Our target is a DUF192 domain-containing protein from Paracoccus.

Here is its sequence: MPLRSVVAGAMLPLALSAGAAAAQDNCAPGHAILTTPTGAQSVFTVEIAADPAARAQGLMGRRQLLRSHGMLFVYETPQPAGFWMKNTLIPLDMLFFDQRGVLRHVHPQAQPHDLTIVPGAAPGDPDPDRLLVLELAGGEAARRGLVPGTTLRHPSVPRATAAAPCD

And here is the 68-residue minibinder we start from: MSDLEKAMKKVLEIPNSRVLSKEHIEAIEEVLKKDPSVLVPPDDDKEAKEKFFKLFTEAMKKLKKKKQ

Structure prediction before any mutation:
């Protein structure tokens, strides 16, 4: 009788620990977890560009980017985003997220060396500010069905506004 | 110096960066409003920069002639 009560009490702490550990494991800085509006998930291994110098460099000079890899650009505050393909040797998809980690705009197949501005928002968007930009190998957004409304789970998404919080 | 010329000079001074500031975006957009055919030269391509300046100079000559 007393041994059964102790086991039941131990089950409660183990359940809490398991849940907390799983949430932390799913939110490592090196992984971006994307969930589409239909519930499909994609996981990317990401490099983080979170300071001005790292964002300026981006993927310049890279000769390949694996299909499961990307670069997550993180701004200090939500702001208009503008990118181009300066000194960039491979085609890229650019995915623009707001401060909730919600995908608002996709620019597919940006071409090497193209200096046309890629804005983070479509013309007339009433909420044009972006906090994060994910760059993937060109064609990956389409292959994975990444469309506006897709949510990003990553530690860089502020917990107060996250649509898919880490914990 | 005309507003277009000022904007084109600002575009040439954009640093080597994947990311554009609001000021740089506005300068590029102002140039494109005036002449949508203008191509922004790569930072590391001296020949393309010279071509950009050459096209700019020719456009200013045409503008001055039409004002006569």
């Amino acid at each position: 009788m007393p041994l059964r009560s102790v086991v039941a009490g131990a089950m409660l702490p183990l359940a809490l620990s398991a849940g907390a550990a799983a949430a932390q494991d799913n939110c490592a800085p090196g992984h971006a977890i994307l969930t589409t509006p239909t519930g499909a998930q994609s996981v990317f291994t990401v490099e983080i560009a979170a300071d001005p110098a790292a964002r300026a460099q981006g993927l310049m000079g890279r000769r390949q980017l694996l299909r499961s890899h990307g670069m997550l650009f993180v701004y200090e505050t939500p702001q208009p985003a503008g990118f181009w393909m300066k000194n960039t040797l491979i085609p890229l998809d650019m995915l623009f997220f707001d401060q909730r980690g919600v995908l608002r705009h996709v620019h597919p197949q940006a071409q090497p060396h193209d200096l046309t501005i890629v804005p983070g928002a479509a013309p007339g968007d009433p909420d044009p500010d972006r906090l994060l930009v994910l760059e993937l190998a060109g064609g990956e957004a389409a292959r994975r069905g990444l469309v506006p409304g897709t949510t990003l789970r990553h530690p860089s998404v502020p917990r107060a506004t996250a649509a898919a919080p880490c914990d | 110096m005309s507003d277009l010329e000022k904007a084109m000079k600002k575009v040439l001074e954009i640093p080597n960066s994947r990311v554009l500031s609001k000021e740089h975006i506005e300068a590029i957009e102002e140039v494109l409003k005036k002449d949508p055919s203008v191509l922004v030269p790569p930072d590391d391509d001296k020949e393309a920069k010279e071509k950009f300046f050459k096209l700019f100079t020719e456009a200013m000559k045409k503008l001055k002639k039409k004002k006569q």

All the structures and binding effects that follow are model predictions, so experiments might tell a different story.

We begin with S17I+V19W, in a loop of the binder. Ser17 rests against the target's Ala56 and makes a backbone hydrogen bond to its Trp84, while Val19 sits among the target's Arg55, Phe73, Tyr75 and Phe83. With both mutations applied, predicted binding is reduced, and the binder has no reliable placement. Tryptophan may be too large for the valine's niche, though we can't separate the two changes. The starting design remains our template, the best design so far, on which each step builds.

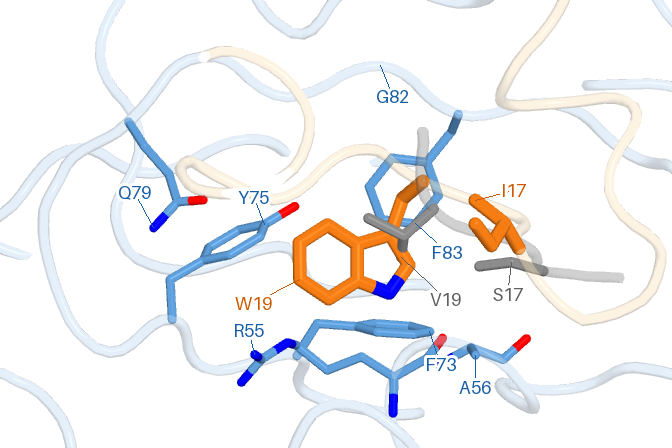
S17I+V19W near the target's Arg55, Ala56, Phe73, Tyr75 and Phe83, with old side chains gray, new ones orange and target residues blue. In every panel, a dashed line is a polar contact in that particular model; only those that persist from model to model count as bonds in the text.

Next is D43I. The binder's Asp43, in a loop, lies against the target's Lys86 and forms a salt bridge with it. On this prediction, D43I would make binding weaker, with the docking left uncertain. Isoleucine has no charge to offer the lysine, which is the likely cost.

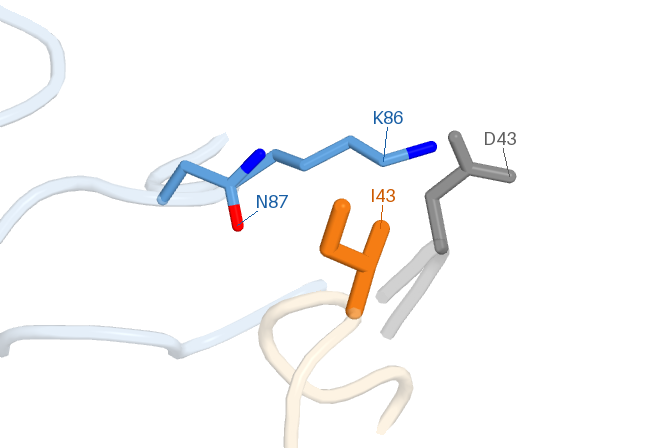
D43I laid onto the template's pose, beside the target's Lys86 and Asn87.

Now L20K. The binder's Leu20 pairs backbone to backbone with the target's Gly82 and packs against that glycine, Trp84 and Ile117. Scoring L20K suggests poorer predicted binding, and no trustworthy pose emerges. These greasy neighbors are probably poor company for a charged amine.

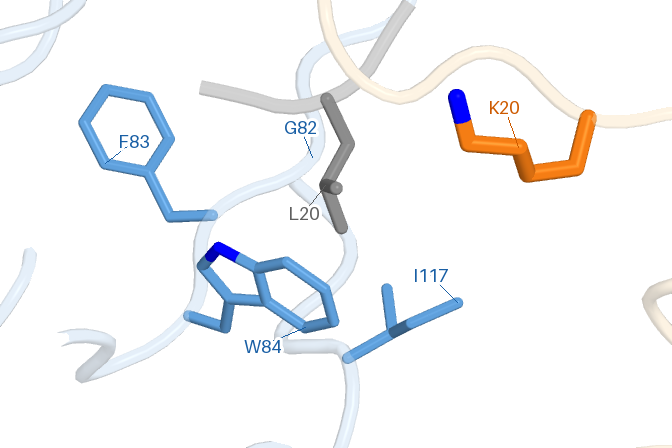
L20K laid onto the template's pose, among the target's Gly82, Phe83, Trp84 and Ile117.

N16D+L20E changes that same leucine along with Asn16, in the binder's first helix, which touches the target's Met60 and hydrogen-bonds to its Asn87. With this pair applied, modelled binding is reduced and the complex is poorly defined. Position 20 may dislike charge of either sign, although Asp16 could share the blame.

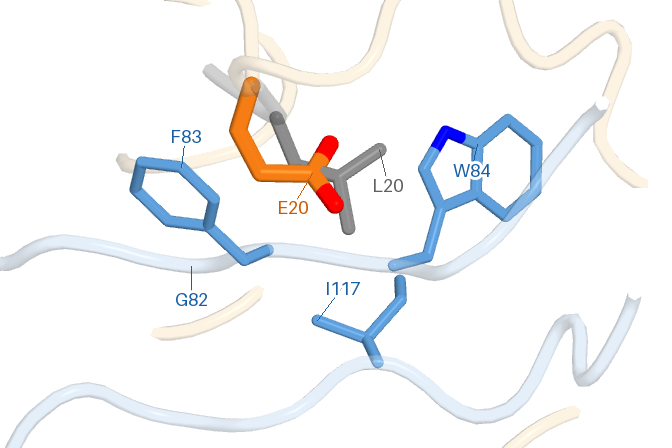
L20E, with the target's Gly82, Phe83, Trp84 and Ile117.

That brings us to P42L. Pro42 is a binder loop residue that leans on the target's Leu115. On this prediction, P42L would weaken binding, and we get no dependable structure. Leucine is hydrophobic too, so what we miss may be proline's rigidity, just before Asp43.

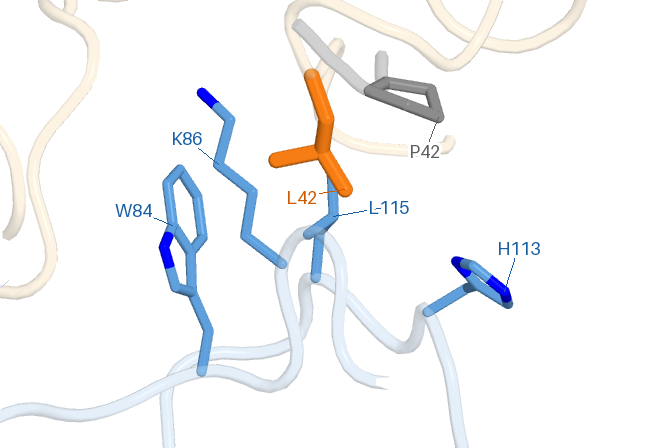
P42L laid onto the template's pose, near the target's Trp84, Lys86, His113 and Leu115.

Then we have P15Y. Pro15, in the binder's first helix, only grazes the target's Lys86. Scoring P15Y suggests much better predicted binding, and it becomes the template. Tyr15 lies against Lys86 and hydrogen-bonds to it. Elsewhere, the binder's Leu39 picks up the target's Trp84 and Leu115, and its Pro41 reaches the target's His113. Meanwhile Asn16 loses its bond to the target's Asn87, Val19 leaves the target's Tyr75, and Leu20 stops packing on the target's Gly82. The gain could come from the new lysine contact, from relieving the helix of a proline, or from this wider resettling.

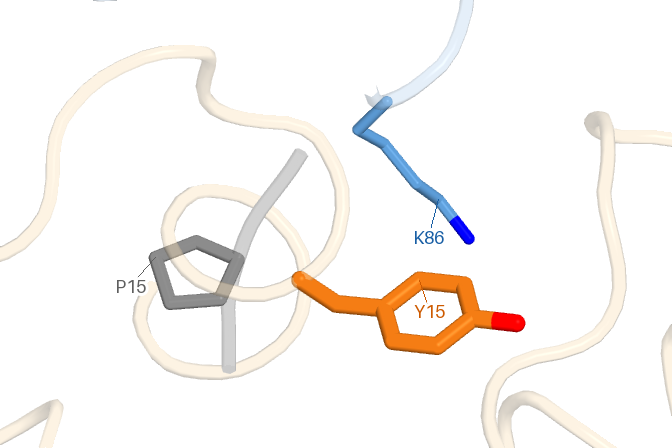
P15Y beside the target's Lys86.

We return to the loop for L20I. Leu20 still has its backbone bond to the target's Gly82 and its packing on Trp84 and Ile117. With L20I applied, predicted binding is sharply reduced, and the binder finds no convincing position. Isoleucine branches closer to the backbone, which might matter in this template, but the contacts don't explain so large a drop.

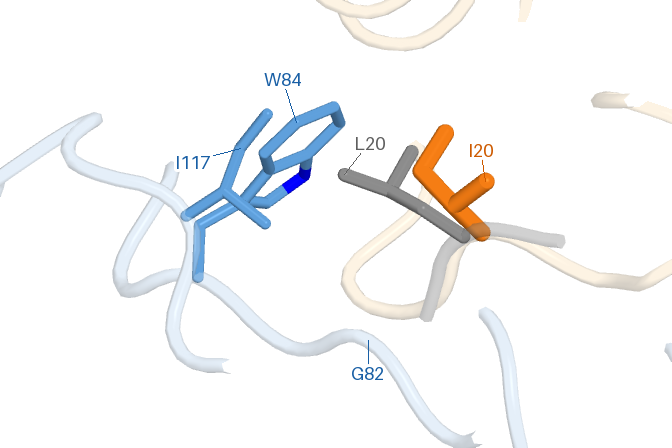
L20I, with the target's Gly82, Trp84 and Ile117.

Next comes L32I+L39F. Leu32, in the binder's second helix, has no consistent contact with the target. Leu39, in the third, covers the target's Trp84 and Leu115. On this prediction, the pair would make binding weaker. Ile32 stays clear of the target, and Phe39 keeps Trp84 but loses Leu115. The binder's Tyr15 now touches that tryptophan, while its Pro41 leaves the target's His113. The rigid ring may fit less comfortably than leucine, though Ile32 could also contribute.

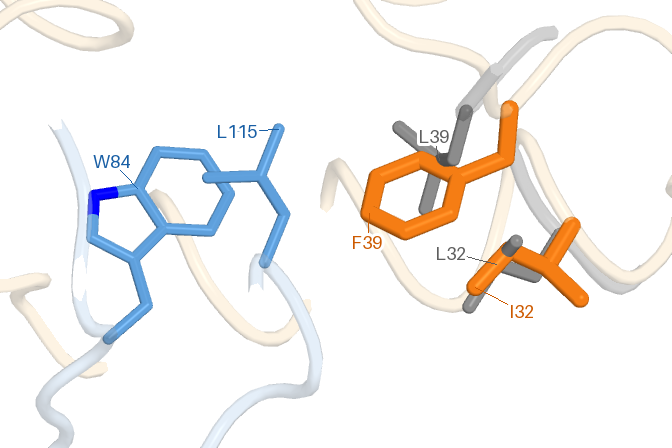
L32I+L39F near the target's Trp84 and Leu115, with the old binder laid onto the new pose.

Now V19P+I28V. Val19 nestles against the target's Arg55, Phe73 and Phe83, and Ile28, in the binder's second helix, meets the target's Trp84 and Ile117. Scoring this pair suggests far poorer predicted binding, without a credible pose. Proline could distort the loop where it pairs with the target's backbone, and valine offers less hydrophobic surface than isoleucine. Either might be responsible.

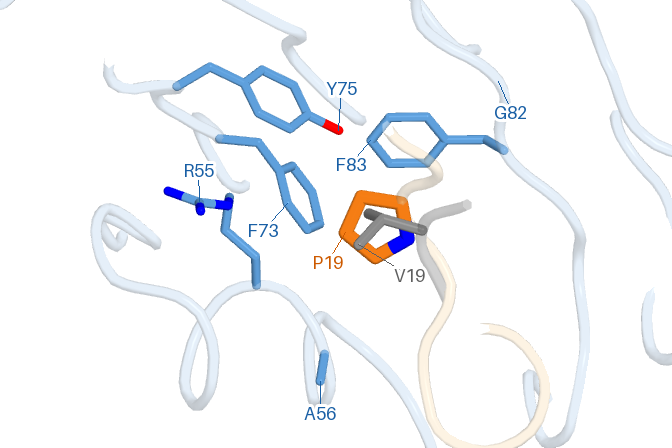
V19P among the target's Arg55, Ala56, Phe73, Tyr75, Gly82 and Phe83.

V40I takes us to the binder's third helix. Val40 packed on the target's Trp84 and Leu115 at the start, but in this template it just brushes Lys86. With V40I applied, computed binding is reduced. Ile40 makes no lasting contact, and the neighboring Pro41 loses the target's His113. The extra carbon may nudge this stretch of the binder out of place.

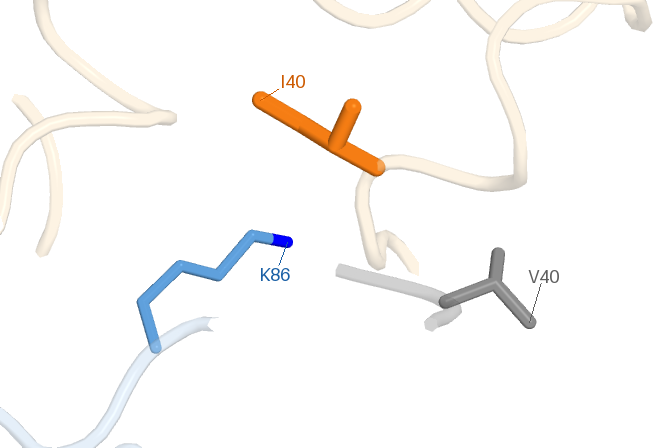
V40I near the target's Lys86, with the old binder laid onto the new pose.

Next is R18I+I25V. The binder's Arg18 is a busy loop residue. Its backbone pairs with the target's Ala56 and Trp84, and it packs on Ala56 and Met60. Its side chain hydrogen-bonds to the target's Thr88 and the Trp84 backbone, and forms a salt bridge with Glu135. Ile25, in the binder's second helix, touches the target's Ile117. On this prediction, the two mutations would make binding much weaker, and the docking is unresolved. Isoleucine can make none of those polar side-chain bonds, so I suspect position 18, but this step doesn't isolate it.

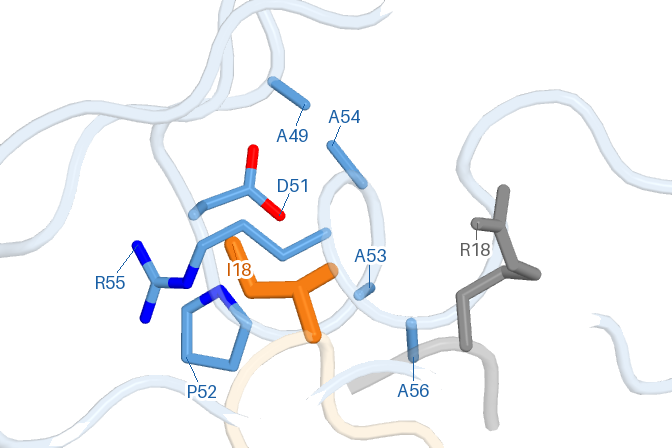
R18I laid onto the template's pose, near the target's Ala49 and the stretch from Asp51 to Ala56.

Now consider N16E+V19W. The binder's Asn16 by this point only skims the target's Ala56, Met60, Lys86 and Asn87, while Val19 occupies its niche by the target's Arg55, Phe73 and Phe83. Scoring the pair suggests much poorer predicted binding, with no settled arrangement. Tryptophan at 19 has now fared badly with two different partners, which points toward crowding without proving it.

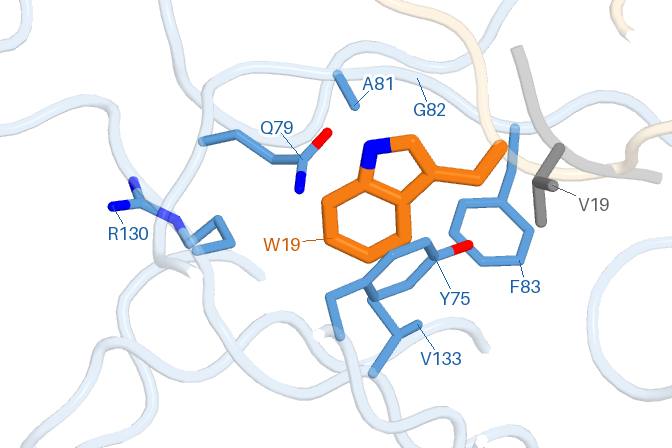
V19W, with the target's Tyr75, Gln79, Ala81, Gly82, Phe83, Arg130 and Val133.

L20Y+I28T changes two binder residues that both rest on the target's Trp84 and Ile117, with Leu20 also bonded to the Gly82 backbone. With these applied, modelled binding is greatly reduced, and the pose can't be trusted. Both mutations bring a hydroxyl to a hydrophobic patch, and one adds bulk while the other removes it, so the fit plausibly suffers.

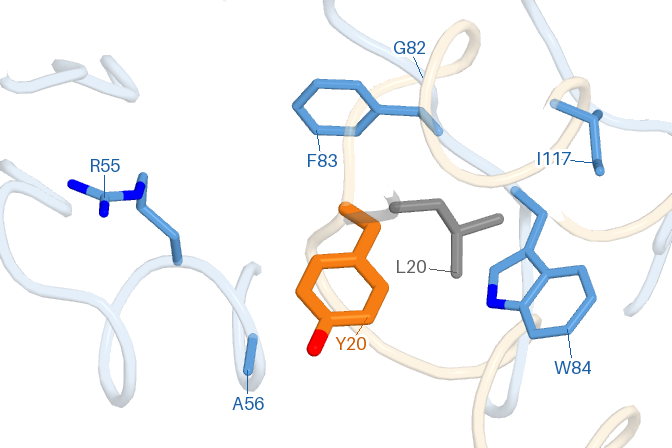
L20Y laid onto the template's pose, near the target's Arg55, Ala56, Gly82, Phe83, Trp84 and Ile117.

Then comes L12E+Y15P, in the binder's first helix. Leu12 has no regular partner on the target, and Tyr15 packs on and hydrogen-bonds to the target's Lys86. On this prediction, the pair would make binding far weaker, and the binder's placement is unclear. That fits the earlier gain from replacing proline, although Glu12 may add a cost of its own.

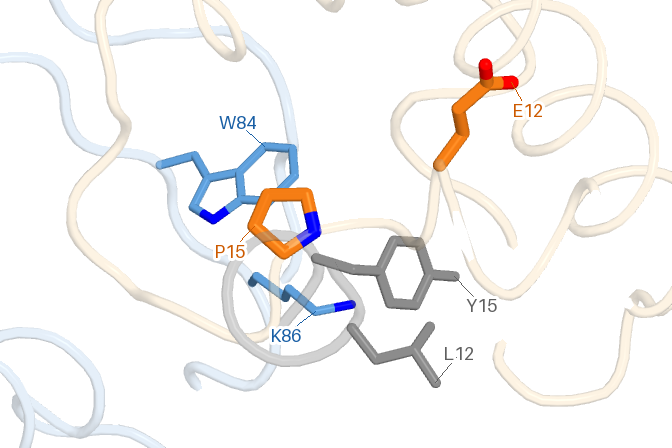
L12E+Y15P, with the target's Trp84 and Lys86.

Next we take R18K+L39Y. The binder's Arg18 ties together the target's Ala56, Met60, Trp84, Thr88 and Glu135, and its Leu39 lies on the target's Trp84 and Leu115. Scoring these mutations suggests far poorer predicted binding, with no believable complex. Lysine keeps the charge but lacks arginine's flat, branched array of hydrogen-bond donors. That may be the trouble, or it may be the ring at 39.

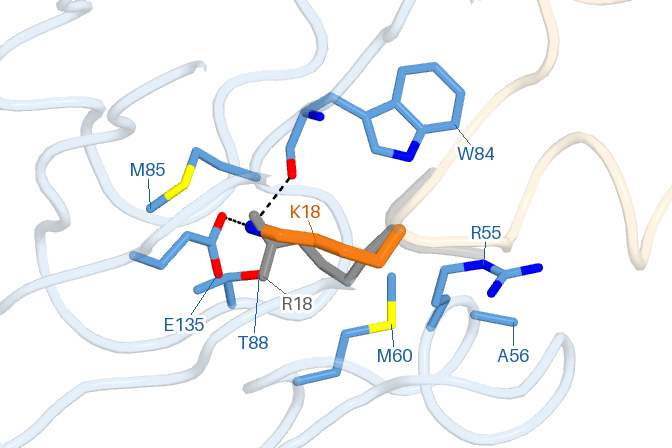
R18K among the target's Arg55, Ala56, Met60, Trp84, Met85, Thr88 and Glu135.

Now Y15R+K22Q. Tyr15 has its packing and hydrogen bond with the target's Lys86, while Lys22, in the binder's second helix, makes no stable contact. With this pair applied, predicted binding is enhanced, and we have a new template. Gln22 lightly touches the target's Pro80. The binder's Leu39 gains a backbone hydrogen bond to the target's Lys86 but lets go of Leu115, and its Pro41 leaves the target's His113. Arg15 ends up near Lys86, positive beside positive, which we would normally expect to hurt. The new backbone bond might compensate, but the contacts give no clear explanation, and neither mutation can claim the credit alone.

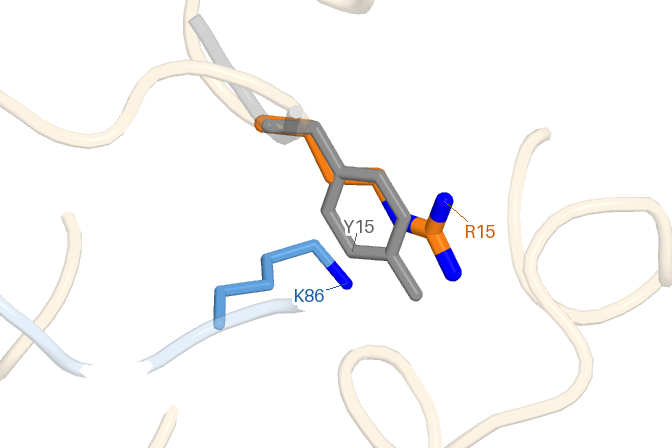
Y15R beside the target's Lys86.

On to L12S+L20I. The binder's Leu12 still has no steady hold on the target, and its Leu20 still meets the target's Gly82, Trp84 and Ile117. On this prediction, the pair would make binding stronger, so we carry it forward. Ser12 stays off the interface, Ile20 keeps the leucine's backbone bond and packing, and Gln22 now rests properly on the target's Pro80. Remember that L20I alone was very costly in an earlier template. Its effect seems to depend on context, perhaps on Ser12, Arg15 or Gln22, and the contacts don't tell us which.

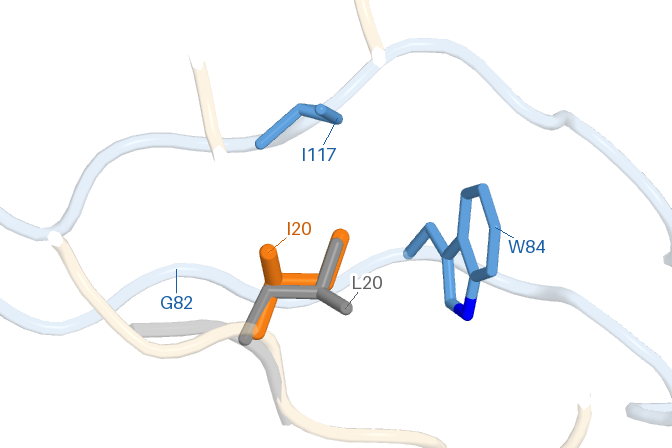
L20I, with the target's Gly82, Trp84 and Ile117.

Here is L39F on its own. The binder's Leu39 now packs on the target's Trp84 and has that backbone hydrogen bond to Lys86. Scoring L39F suggests poorer predicted binding. Phe39 touches the target's Trp84, Lys86 and Leu115, but the hydrogen bond is gone. So broader contact needn't help. Every variant with a ring here has lost ground, which suggests that leucine's shape suits the spot better.

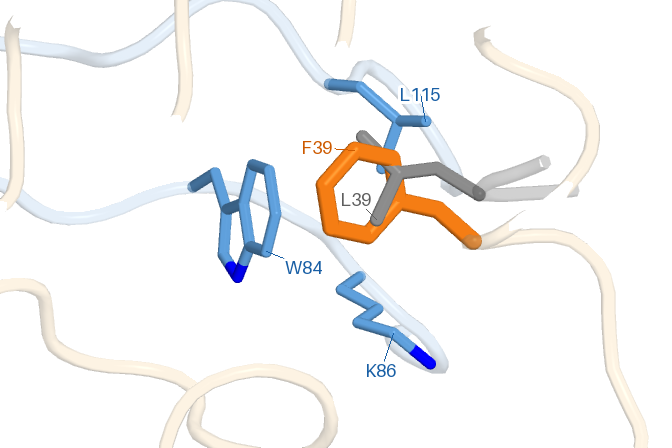
L39F against the target's Trp84, Lys86 and Leu115.

Now we try R15Y. The binder's Arg15 sits close to the like charge of the target's Lys86. With R15Y applied, predicted binding is greatly reduced, and the template stands. Tyr15 packs on the lysine without the hydrogen bond it made earlier, and the binder's Leu39 regains the target's Leu115. This step does isolate position 15, and arginine is clearly preferred in this setting, though the contacts don't show why.

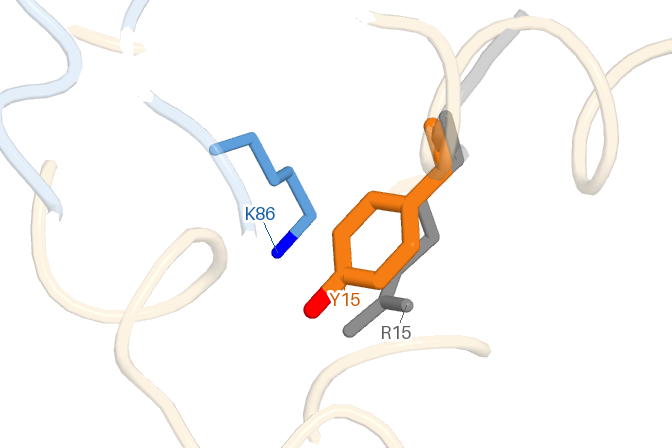
R15Y beside the target's Lys86.

Our best design overall therefore carries L12S+P15R+L20I+K22Q. It is predicted to bind far better than the starting design, with a confidently modelled interface.

Here is its sequence: MSDLEKAMKKVSEIRNSRVISQEHIEAIEEVLKKDPSVLVPPDDDKEAKEKFFKLFTEAMKKLKKKKQ

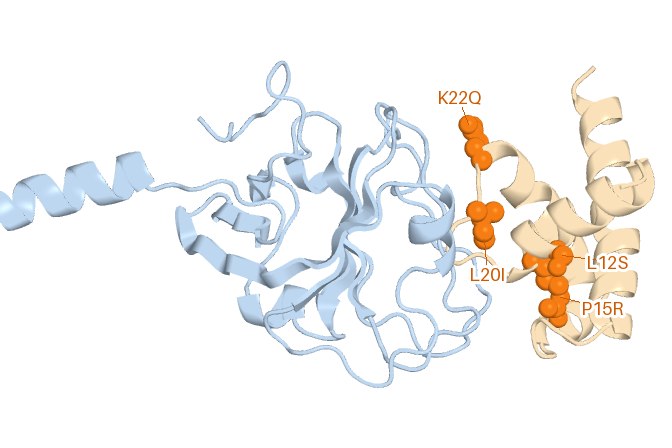
The whole final complex, with the target pale blue, the binder pale orange and the side chains that differ from the start as orange spheres.

So what does this target want? The predictions favor a binder loop, residues 17 to 20, that makes backbone hydrogen bonds with the target's Ala56, Gly82 and Trp84. Within it, they favor arginine at 18, reaching the target's Thr88 and Glu135, and compact valine at 19, against the target's Arg55, Phe73 and Phe83. Both preferences rest on paired mutations. Position 20 calls for leucine or isoleucine, depending on the rest of the binder.

Around that loop, they favor aliphatic side chains at 20, 25, 28, 32 and 39, covering the target's Trp84, Leu115 and Ile117, with Val40 and Pro42 left in place. The target's Lys86 is best met by an acid at 43 and a backbone bond from Leu39. At 15, tyrosine does better than proline, and arginine does better than tyrosine in the final setting, alongside Ser12 and a Gln22 that touches the target's Pro80.

The predictions argue against charge at 20, aromatic rings at 39 and proline at 15, and more tentatively against tryptophan or proline at 19, tyrosine at 20, and smaller side chains at 25 and 28. They also favor judging each mutation in the design that will carry it, because the same change can be part of a gain in one template and a heavy loss in another.